# Rebuilding a Nanobody Interface, One Round at a Time

The target is a bacterial response regulatory domain-containing protein, and the binder is a nanobody. Residues are numbered sequentially along each chain.

Target sequence: MYRILIVDDNFENRQLLAEILREIAECDFAANGLEAVNAYNLSIKKNPYNLILLDIEMPGINGLEILKKIRESEKTAGIRLGEGVPIIIVTAYEKRFLEAFNYGCDDYVLKPIDPDILVKKIEQKMRI

Starting binder sequence: EVQLVESGGGLVQAGGSLRLSCVASGITLISSPMAWYRQPPGNERDWVATIAKDLTYYADSVKGRFTVSRDNAKNTLYLQMNSLEPEDTATYYCWDIGNRIWGQGTLVTVSS

Structure prediction before any mutation:
Amino acid sequence: MYRILIVDDNFENRQLLAEILREIAECDFAANGLEAVNAYNLSIKKNPYNLILLDIEMPGINGLEILKKIRESEKTAGIRLGEGVPIIIVTAYEKRFLEAFNYGCDDYVLKPIDPDILVKKIEQKMRI
Amino acid sequence: EVQLVESGGGLVQAGGSLRLSCVASGITLISSPMAWYRQPPGNERDWVATIAKDLTYYADSVKGRFTVSRDNAKNTLYLQMNSLEPEDTATYYCWDIGNRIWGQGTLVTVSS
Repeated sequence: MYRILIVDDNFENRQLLAEILREIAECDFAANGLEAVNAYNLSIKKNPYNLILLDIEMPGINGLEILKKIRESEKTAGIRLGEGVPIIIVTAYEKRFLEAFNYGCDDYVLKPIDPDILVKKIEQKMRI
Repeated sequence: EVQLVESGGGLVQAGGSLRLSCVASGITLISSPMAWYRQPPGNERDWVATIAKDLTYYADSVKGRFTVSRDNAKNTLYLQMNSLEPEDTATYYCWDIGNRIWGQGTLVTVSS
């Protein structure tokens, strides 16, 4: 089974995503940037996440800064551009993710979540 | 097997224009977010532009001078580069964000 980190401050959203993925992944959760970066940093030493789902529409939380910090940690650890943990952005607005590609996300999923689209995109990343 | 092949690079004088092409095989470009990066001599790869569906986004250093586009019938990504400056000298790479595939690059040299 894959290990996936779900970053979303909304409990119901985290539950929805975990339910969609229950047959393919063990999910860990982070409700904010500090939790997300800590979970990521702990994971790279022992049991890395296969993918991160990051909701960039968390009120009072800069989701793009979380993405930037994860990618900076990878660069410091010697991981080349494009070889880091796959990160899929979750967003309600298609235009919001364009800047996220500049910070190093790999794809996006629009709300409301279509389970078949989400699973297909995750499996595409895992073939790498 | 997914492959990306860039072409159209070369030597051009400052103020000139070039059009780079990136032909994809093994994927359909319409469904994949794509980007252009460049690697100046002795430096890291820097982001240039991204296209996802019909939406585009550019690095500040190229905004207004470069245009990214795609031709879905030819499965080809383009970068139109106008008003070139010596600082634009680099190897240019197309990047399939969705599939994590780099092209091999095409060299652009801008002489002053």

Every structure and every change in binding described here was computed, not measured in a laboratory.

## Round 1: L55W/R100M

The first round made two substitutions in the binder. L55, in CDR2, packed against the target's E94 and L98. R100, in CDR3, formed a salt bridge with the target's D106, hydrogen-bonded through its side chain to the backbone of G82 and G84, and lay against P86, although the target's like-charged R71 was close by.

L55W/R100M in the binder: predicted to be a much poorer binder than the template, which was kept. The model gave no trustworthy placement for either new side chain. Methionine has no charge with which to answer D106, a probable part of the loss, but the pair cannot be separated here.

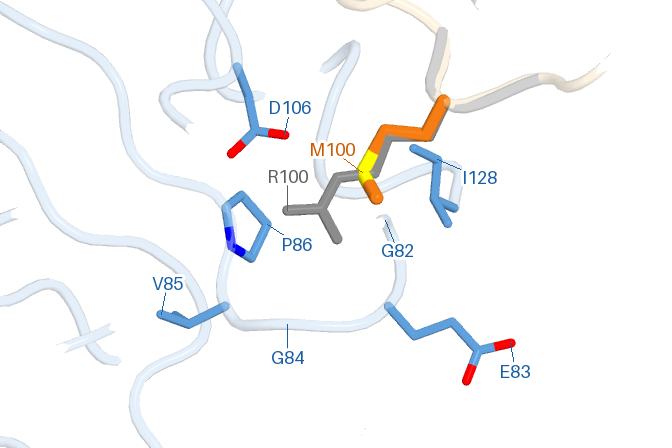
R100M in the binder, laid onto the earlier pose, with the old side chain in gray, the new one in orange and target residues including G82, G84, P86 and D106 in blue. Here and below, any dashes link polar atoms that lie close in one sampled model; the text follows the consensus of the predictions, so the two can differ.

## Round 2: I97N

I97, in CDR3, rested on the target's F101 and D106. The substitution replaced its greasy side chain with a polar one of similar size.

Here is the takeaway for I97N: predicted binding deteriorated, by a plain margin, and I97 stayed in the template. N97 could not be placed reliably. Since the change was made alone, the loss belongs to it, and the likely reason is that a polar amide is a poor partner for the aromatic ring of F101.

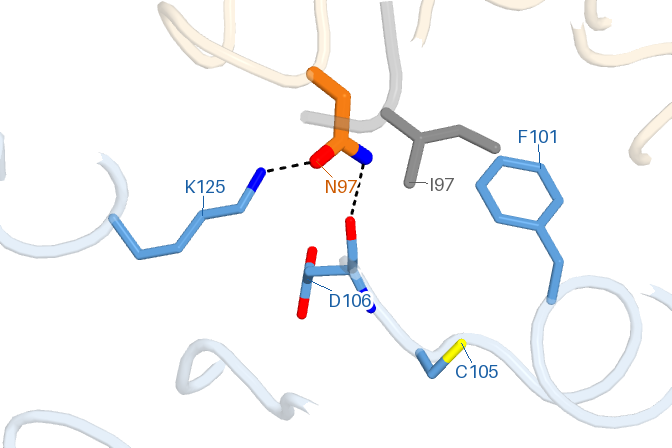
I97N in the binder, near the target's F101, C105, D106 and K125.

## Round 3: G98T/R100K

Two CDR3 neighbors changed together. G98 made a hydrogen bond from its own backbone to the target's K125. R100 held the salt bridge to D106 and the loop-backbone hydrogen bonds described in round 1, and lysine would preserve its positive charge.

Next to the template, the G98T/R100K variant was predicted to bind the target far worse, and neither substitution was retained. No dependable pose emerged for T98 or K100. Lysine offers fewer hydrogen-bonding groups than arginine, so charge alone may not be enough at position 100, though G98T could share the blame.

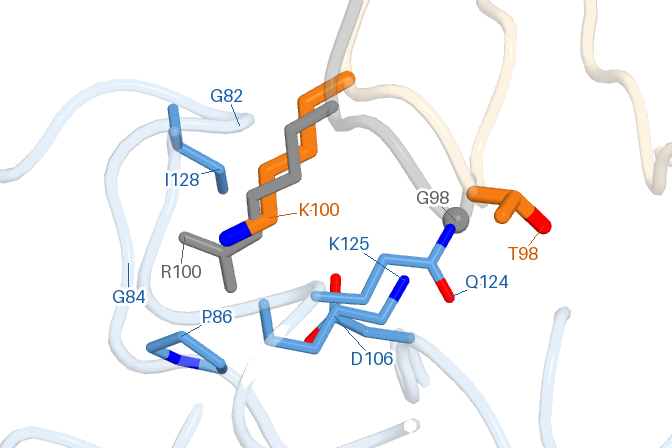
R100K and G98T in the binder, with the target's G82, G84, P86, D106, Q124 and K125 among the residues drawn.

## Round 4: P33S/Y57H

P33, in CDR1, packed on the target's F101. Y57, in CDR2, covered L98 and E99. Both became smaller, more polar residues.

With P33S/Y57H made, recognition of the target was predicted to deteriorate clearly, so the template stood. Neither S33 nor H57 had a pose worth interpreting. Lost nonpolar contact with F101 and L98 is a reasonable suspicion, but the round cannot say which position mattered more.

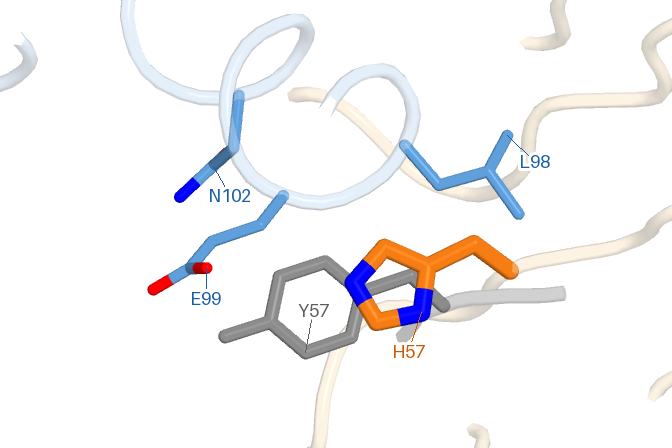
Y57H in the binder, beside the target's L98, E99 and N102.

## Round 5: A52F

A52, in CDR2, only grazed the target's F97, L98 and F101. Phenylalanine put a large aromatic ring in place of a single methyl group.

Predicted affinity of the binder for the target following A52F, with the template as reference, increased plainly, and F52 was carried forward. The new ring packed on the target's F97 and Y108, while the binder's L55 gave up its contact with E94. The gain probably reflects the added aromatic surface, which suits a patch rich in aromatic residues.

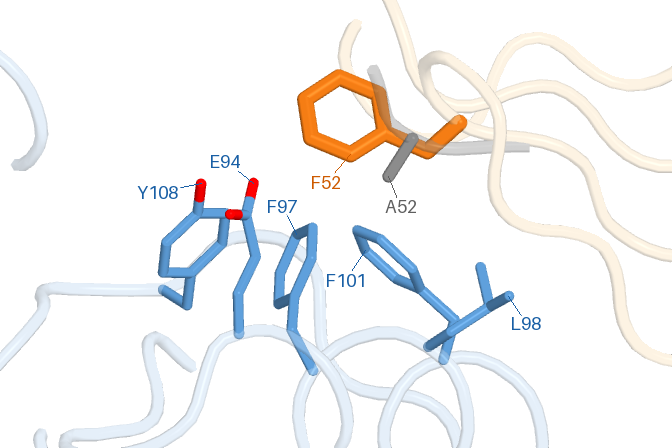
A52F in the binder, facing the target's E94, F97, L98, F101 and Y108.

## Round 6: N99F

N99, in CDR3, made only light contact with the target's I128 in the current template. The substitution again brought in a phenylalanine, this time at the other side of the interface.

Record for N99F. Predicted outcome: a plain loss of affinity, so N99 was restored. F99 did pack on the target's Q124, while Y57 of the binder lost its contact with E99. One likely reason is that Q124 is polar and gives a bulky nonpolar ring little in return.

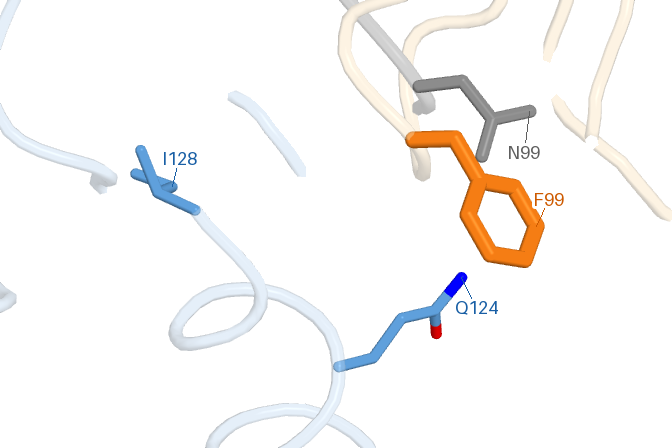
N99F in the binder, close to the target's Q124 and I128.

## Round 7: Y57W

Y57 in CDR2 came up again, this time alone. Tyrosine lay over the target's L98 and E99; tryptophan is larger and still aromatic.

Y57W in the binder: predicted to be a poorer binder than the template, by a plain margin, and not adopted. W57 merely skimmed N102, losing both earlier contacts, and the binder's T50 no longer packed on F101. The bigger ring was probably too bulky to settle here.

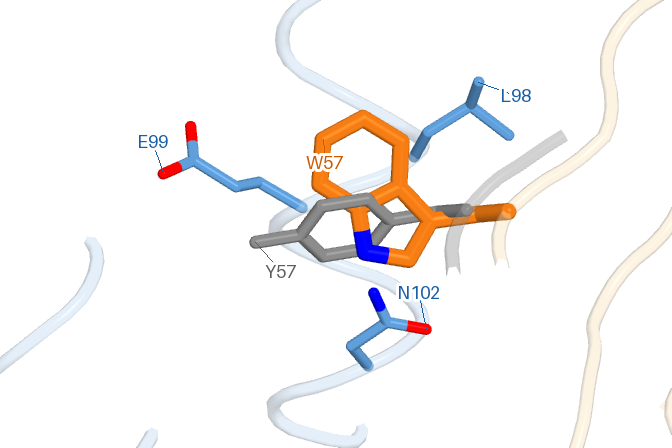
Y57W in the binder, near the target's L98, E99 and N102.

## Round 8: I30E/Y57D

I30, in CDR1, had no steady contact with the target. Y57 still covered L98 and E99. Both were replaced by acidic residues.

The takeaway for I30E/Y57D: predicted binding improved greatly, and both substitutions entered the template. E30 still made no steady contact. D57 stayed against L98 and hydrogen-bonded to the target's N102. Nearby, the binder's T50 exchanged its packing on F101 for a hydrogen bond to N102, and F52 now reached F101. A short polar side chain seems well matched to N102, but the contribution of I30E remains unknown.

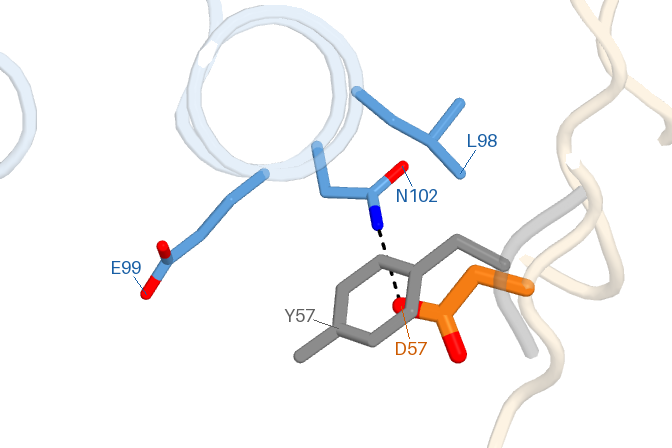
Y57D in the binder, with the target's L98, E99 and N102.

## Round 9: F52M/W95N

F52, carried from round 5, now packed on the target's F97, F101 and Y108. W95, in CDR3, lay against G82. Methionine and asparagine took their places.

Next to the template, the F52M/W95N variant was predicted to bind the target far worse, and the template was unchanged. Neither new residue had a reliable pose. Both substitutions removed an aromatic ring, which may explain the loss, though not how it divides between them.

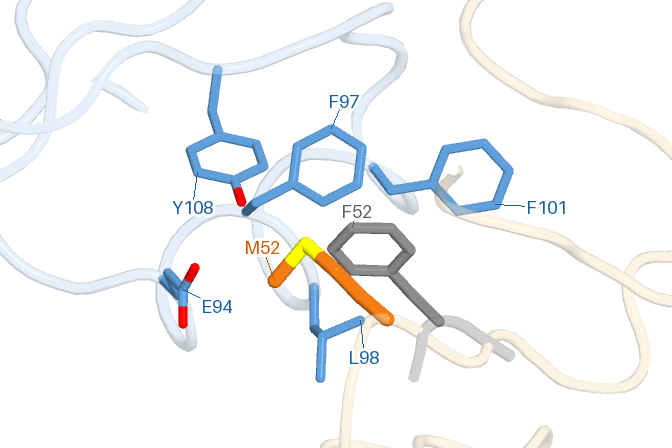
F52M in the binder, opposite the target's E94, F97, L98, F101 and Y108.

## Round 10: S31N/F52A

S31, in CDR1, had no steady contact with the target. F52 kept its three aromatic neighbors, and this round returned it to the alanine of the starting design.

With S31N/F52A in place, recognition of the target was predicted to deteriorate plainly, and F52 and S31 were both kept. N31 was as uninvolved as S31. A52 still touched F97 and F101 but lost Y108. The smaller side chain, with less surface to offer, is the likelier cause, although S31N was not tested separately.

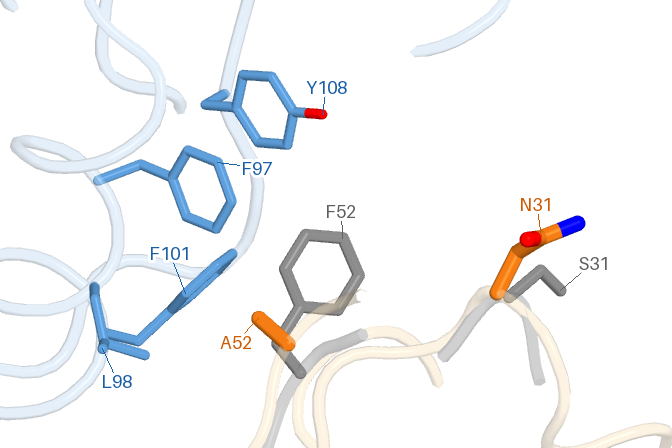
F52A and S31N in the binder, with the target's F97, L98, F101 and Y108.

## Round 11: S32A/G98F

S32, in CDR1, made no steady contact. G98, in CDR3, contributed its backbone hydrogen bond to the target's K125 and had no side chain to add.

Predicted affinity following S32A/G98F, with the template as reference, increased plainly, and both substitutions were carried forward. A32 remained without steady contact. F98 packed on the target's F101 and D107 while its backbone kept the bond to K125. The ring probably helped by covering F101, but the pairing leaves a share for S32A open.

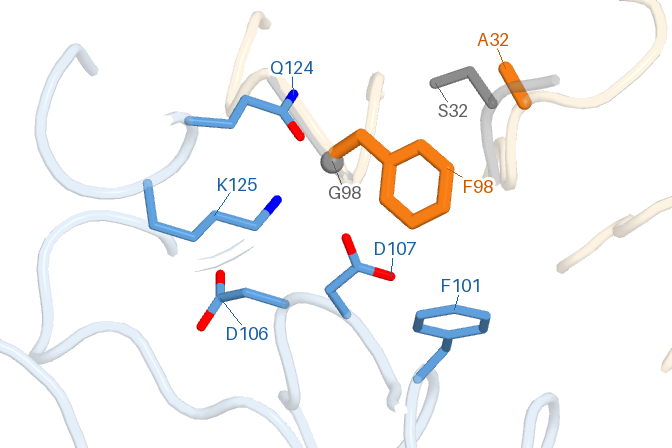
G98F and S32A in the binder, near the target's F101, D106, D107, Q124 and K125.

## Round 12: R100G

R100 was now tested alone. In the current template it kept its salt bridge to D106, hydrogen-bonded to the backbone of G82, G84 and V85, and packed on G82, still with R71 nearby. Glycine removed the whole side chain.

Record for R100G. Predicted outcome: a large loss of affinity, and R100 stayed. G100 had no steady contact with the target. A salt bridge between the binder's K53 and E94, and packing of W95 on L81, both appeared without making up the difference. Losing the charge and hydrogen bonds of arginine is the likely reason.

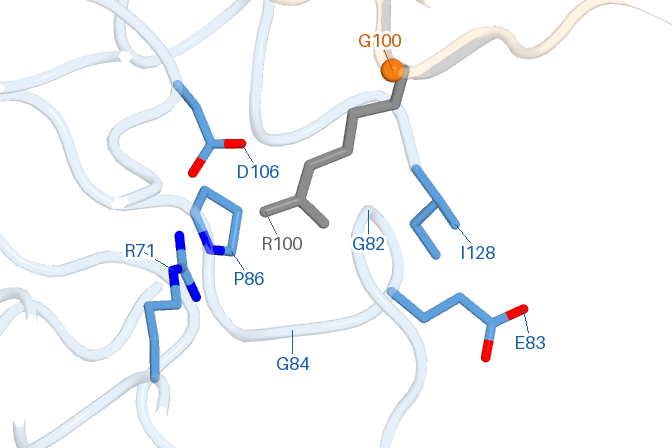
R100G in the binder, with the target's R71, G82, G84, P86 and D106 among the residues drawn.

## Round 13: I97R/N99L

I97 packed on the target's F101. N99 lightly touched Q124 and I128. Position 97 received a long, charged side chain, and position 99 a nonpolar one.

I97R/N99L in the binder: predicted to be a far poorer binder than the template, which carried on unaltered. R97 packed on both F101 and D106, L99 only brushed I128, and K53 of the binder gained a salt bridge with E94. The contacts listed do not explain so large a loss; burying a charge beside F101 may be costly.

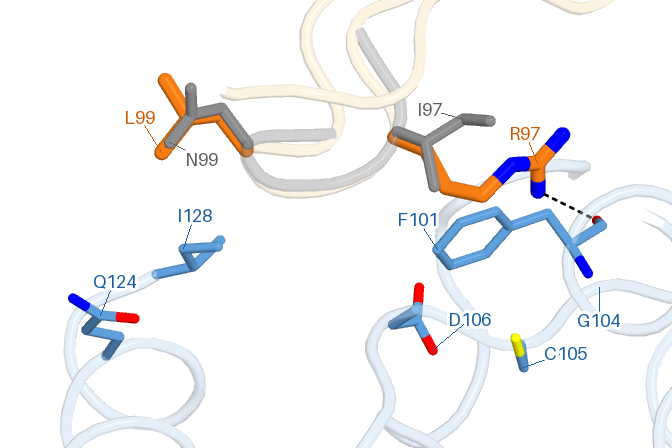
I97R and N99L in the binder, near the target's F101, D106, Q124 and I128.

## Round 14: P33I/L55W

P33 packed on the target's F101, and L55 on L98. Both substitutions kept the side chains nonpolar but changed their shape.

The takeaway for P33I/L55W: predicted binding deteriorated severely, and neither was kept. I33 touched F97 and F101, and W55 spread over E94, K95 and L98. Elsewhere, F52 shifted from F101 to E94, F98 gained F97, K53 bridged to E94, and R100 lost its packing on G82. More contact did not mean better predicted binding; the bulk of tryptophan may have disturbed its neighbors.

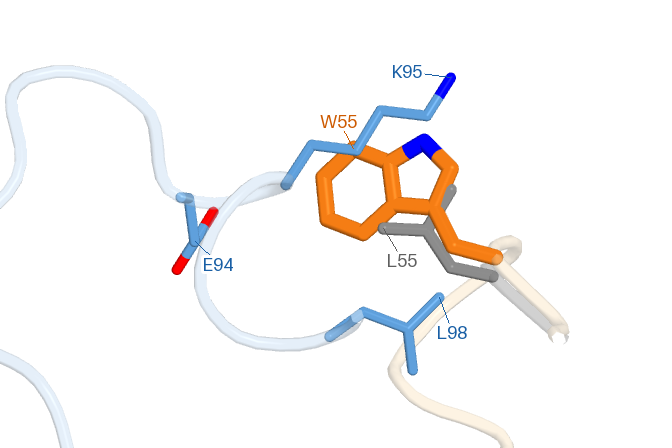
L55W in the binder, over the target's E94, K95 and L98.

## Round 15: F98S

F98, carried from round 11, packed on the target's F101 and D107 and bonded through its backbone to K125. Serine was substituted alone.

Next to the template, the F98S variant was predicted to bind the target worse, by a plain margin, and F98 remained. The backbone bond to K125 survived, the side chain of S98 hydrogen-bonded to the backbone of D106, and K53 bridged to E94. What disappeared was the aromatic packing, the likely source of the loss.

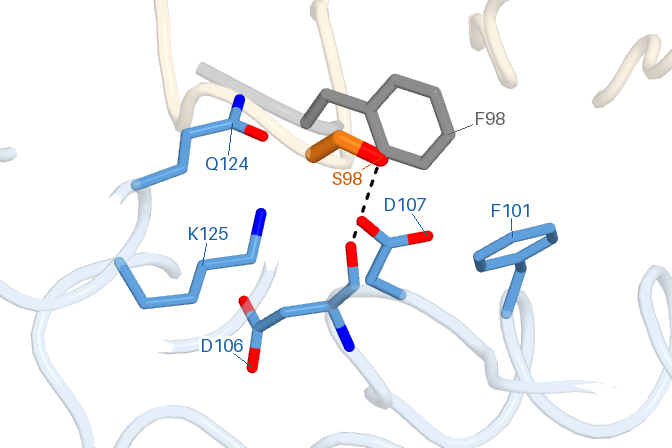
F98S in the binder, beside the target's F101, D106, D107, Q124 and K125.

## Round 16: D57I/N99E

D57, carried from round 8, packed on the target's L98 and hydrogen-bonded to N102. N99 again made only slight contact with Q124 and I128.

With D57I/N99E made, recognition of the target was predicted to deteriorate greatly, and the template was retained. I57 held on to L98 but lost N102. E99 gained a hydrogen bond to Q124, and K53 a salt bridge to E94, while F52 lost F101 and R100 lost G82. The missing polar link to N102 is a plausible cause, though N99E may have contributed.

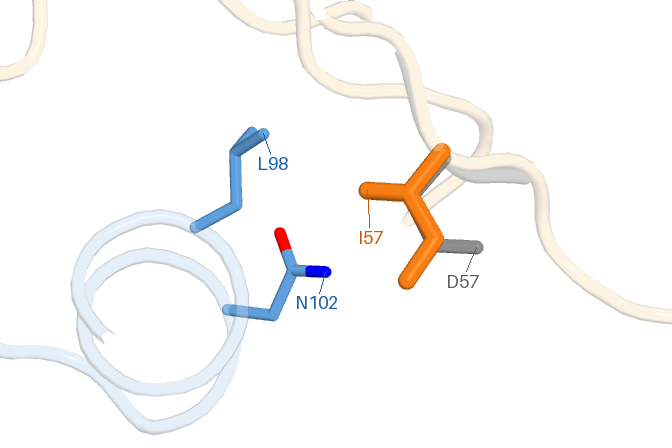
D57I in the binder, near the target's L98 and N102.

## The Final Design

The best design overall was the template left by round 11, carrying I30E, S32A, A52F, Y57D and G98F. It was predicted to bind far better than the starting design.

Final binder sequence: EVQLVESGGGLVQAGGSLRLSCVASGITLESAPMAWYRQPPGNERDWVATIFKDLTDYADSVKGRFTVSRDNAKNTLYLQMNSLEPEDTATYYCWDIFNRIWGQGTLVTVSS

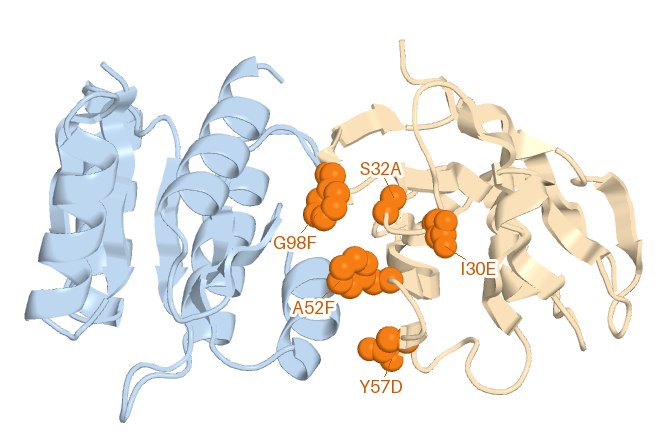
The whole final complex, with the target in pale blue, the binder in pale orange and the side chains that differ from the start as orange spheres.

## What This Target Wants from a Binder

The predictions favor a binder that joins an aromatic and nonpolar surface to a few well-placed polar contacts. Position 52 does best with phenylalanine, set against the target's F97, F101 and Y108; alanine was weaker, and methionine fell in a pair that fared badly. Position 98 favors phenylalanine over serine, since the ring covers F101 while the backbone still reaches K125. Position 97 calls for a nonpolar side chain such as isoleucine: asparagine alone was unfavorable, and arginine failed in company.

Position 100 wants arginine, which joins D106 to the backbone of the G82–V85 loop. Glycine alone was very costly, and methionine and lysine each appeared in failing pairs. Position 57 favors aspartate, which reaches N102 beside L98. Tryptophan alone was unfavorable there, and histidine and isoleucine appeared in pairs that lost ground.

Some lessons are less certain. Leucine at 55 and proline at 33 look worth keeping, but their replacements were tried only in pairs, as was that of W95. Phenylalanine at 99 was unfavorable, and leucine and glutamate there came with other changes. I30E and S32A came along with favorable partners, so their own value is unknown.

What to avoid, on these predictions, is bulk at 55 and 57, polar or charged groups facing F101 from position 97, and any loss of the arginine at 100. Nor should contacts simply be counted: several variants gained new ones and were still predicted to bind worse.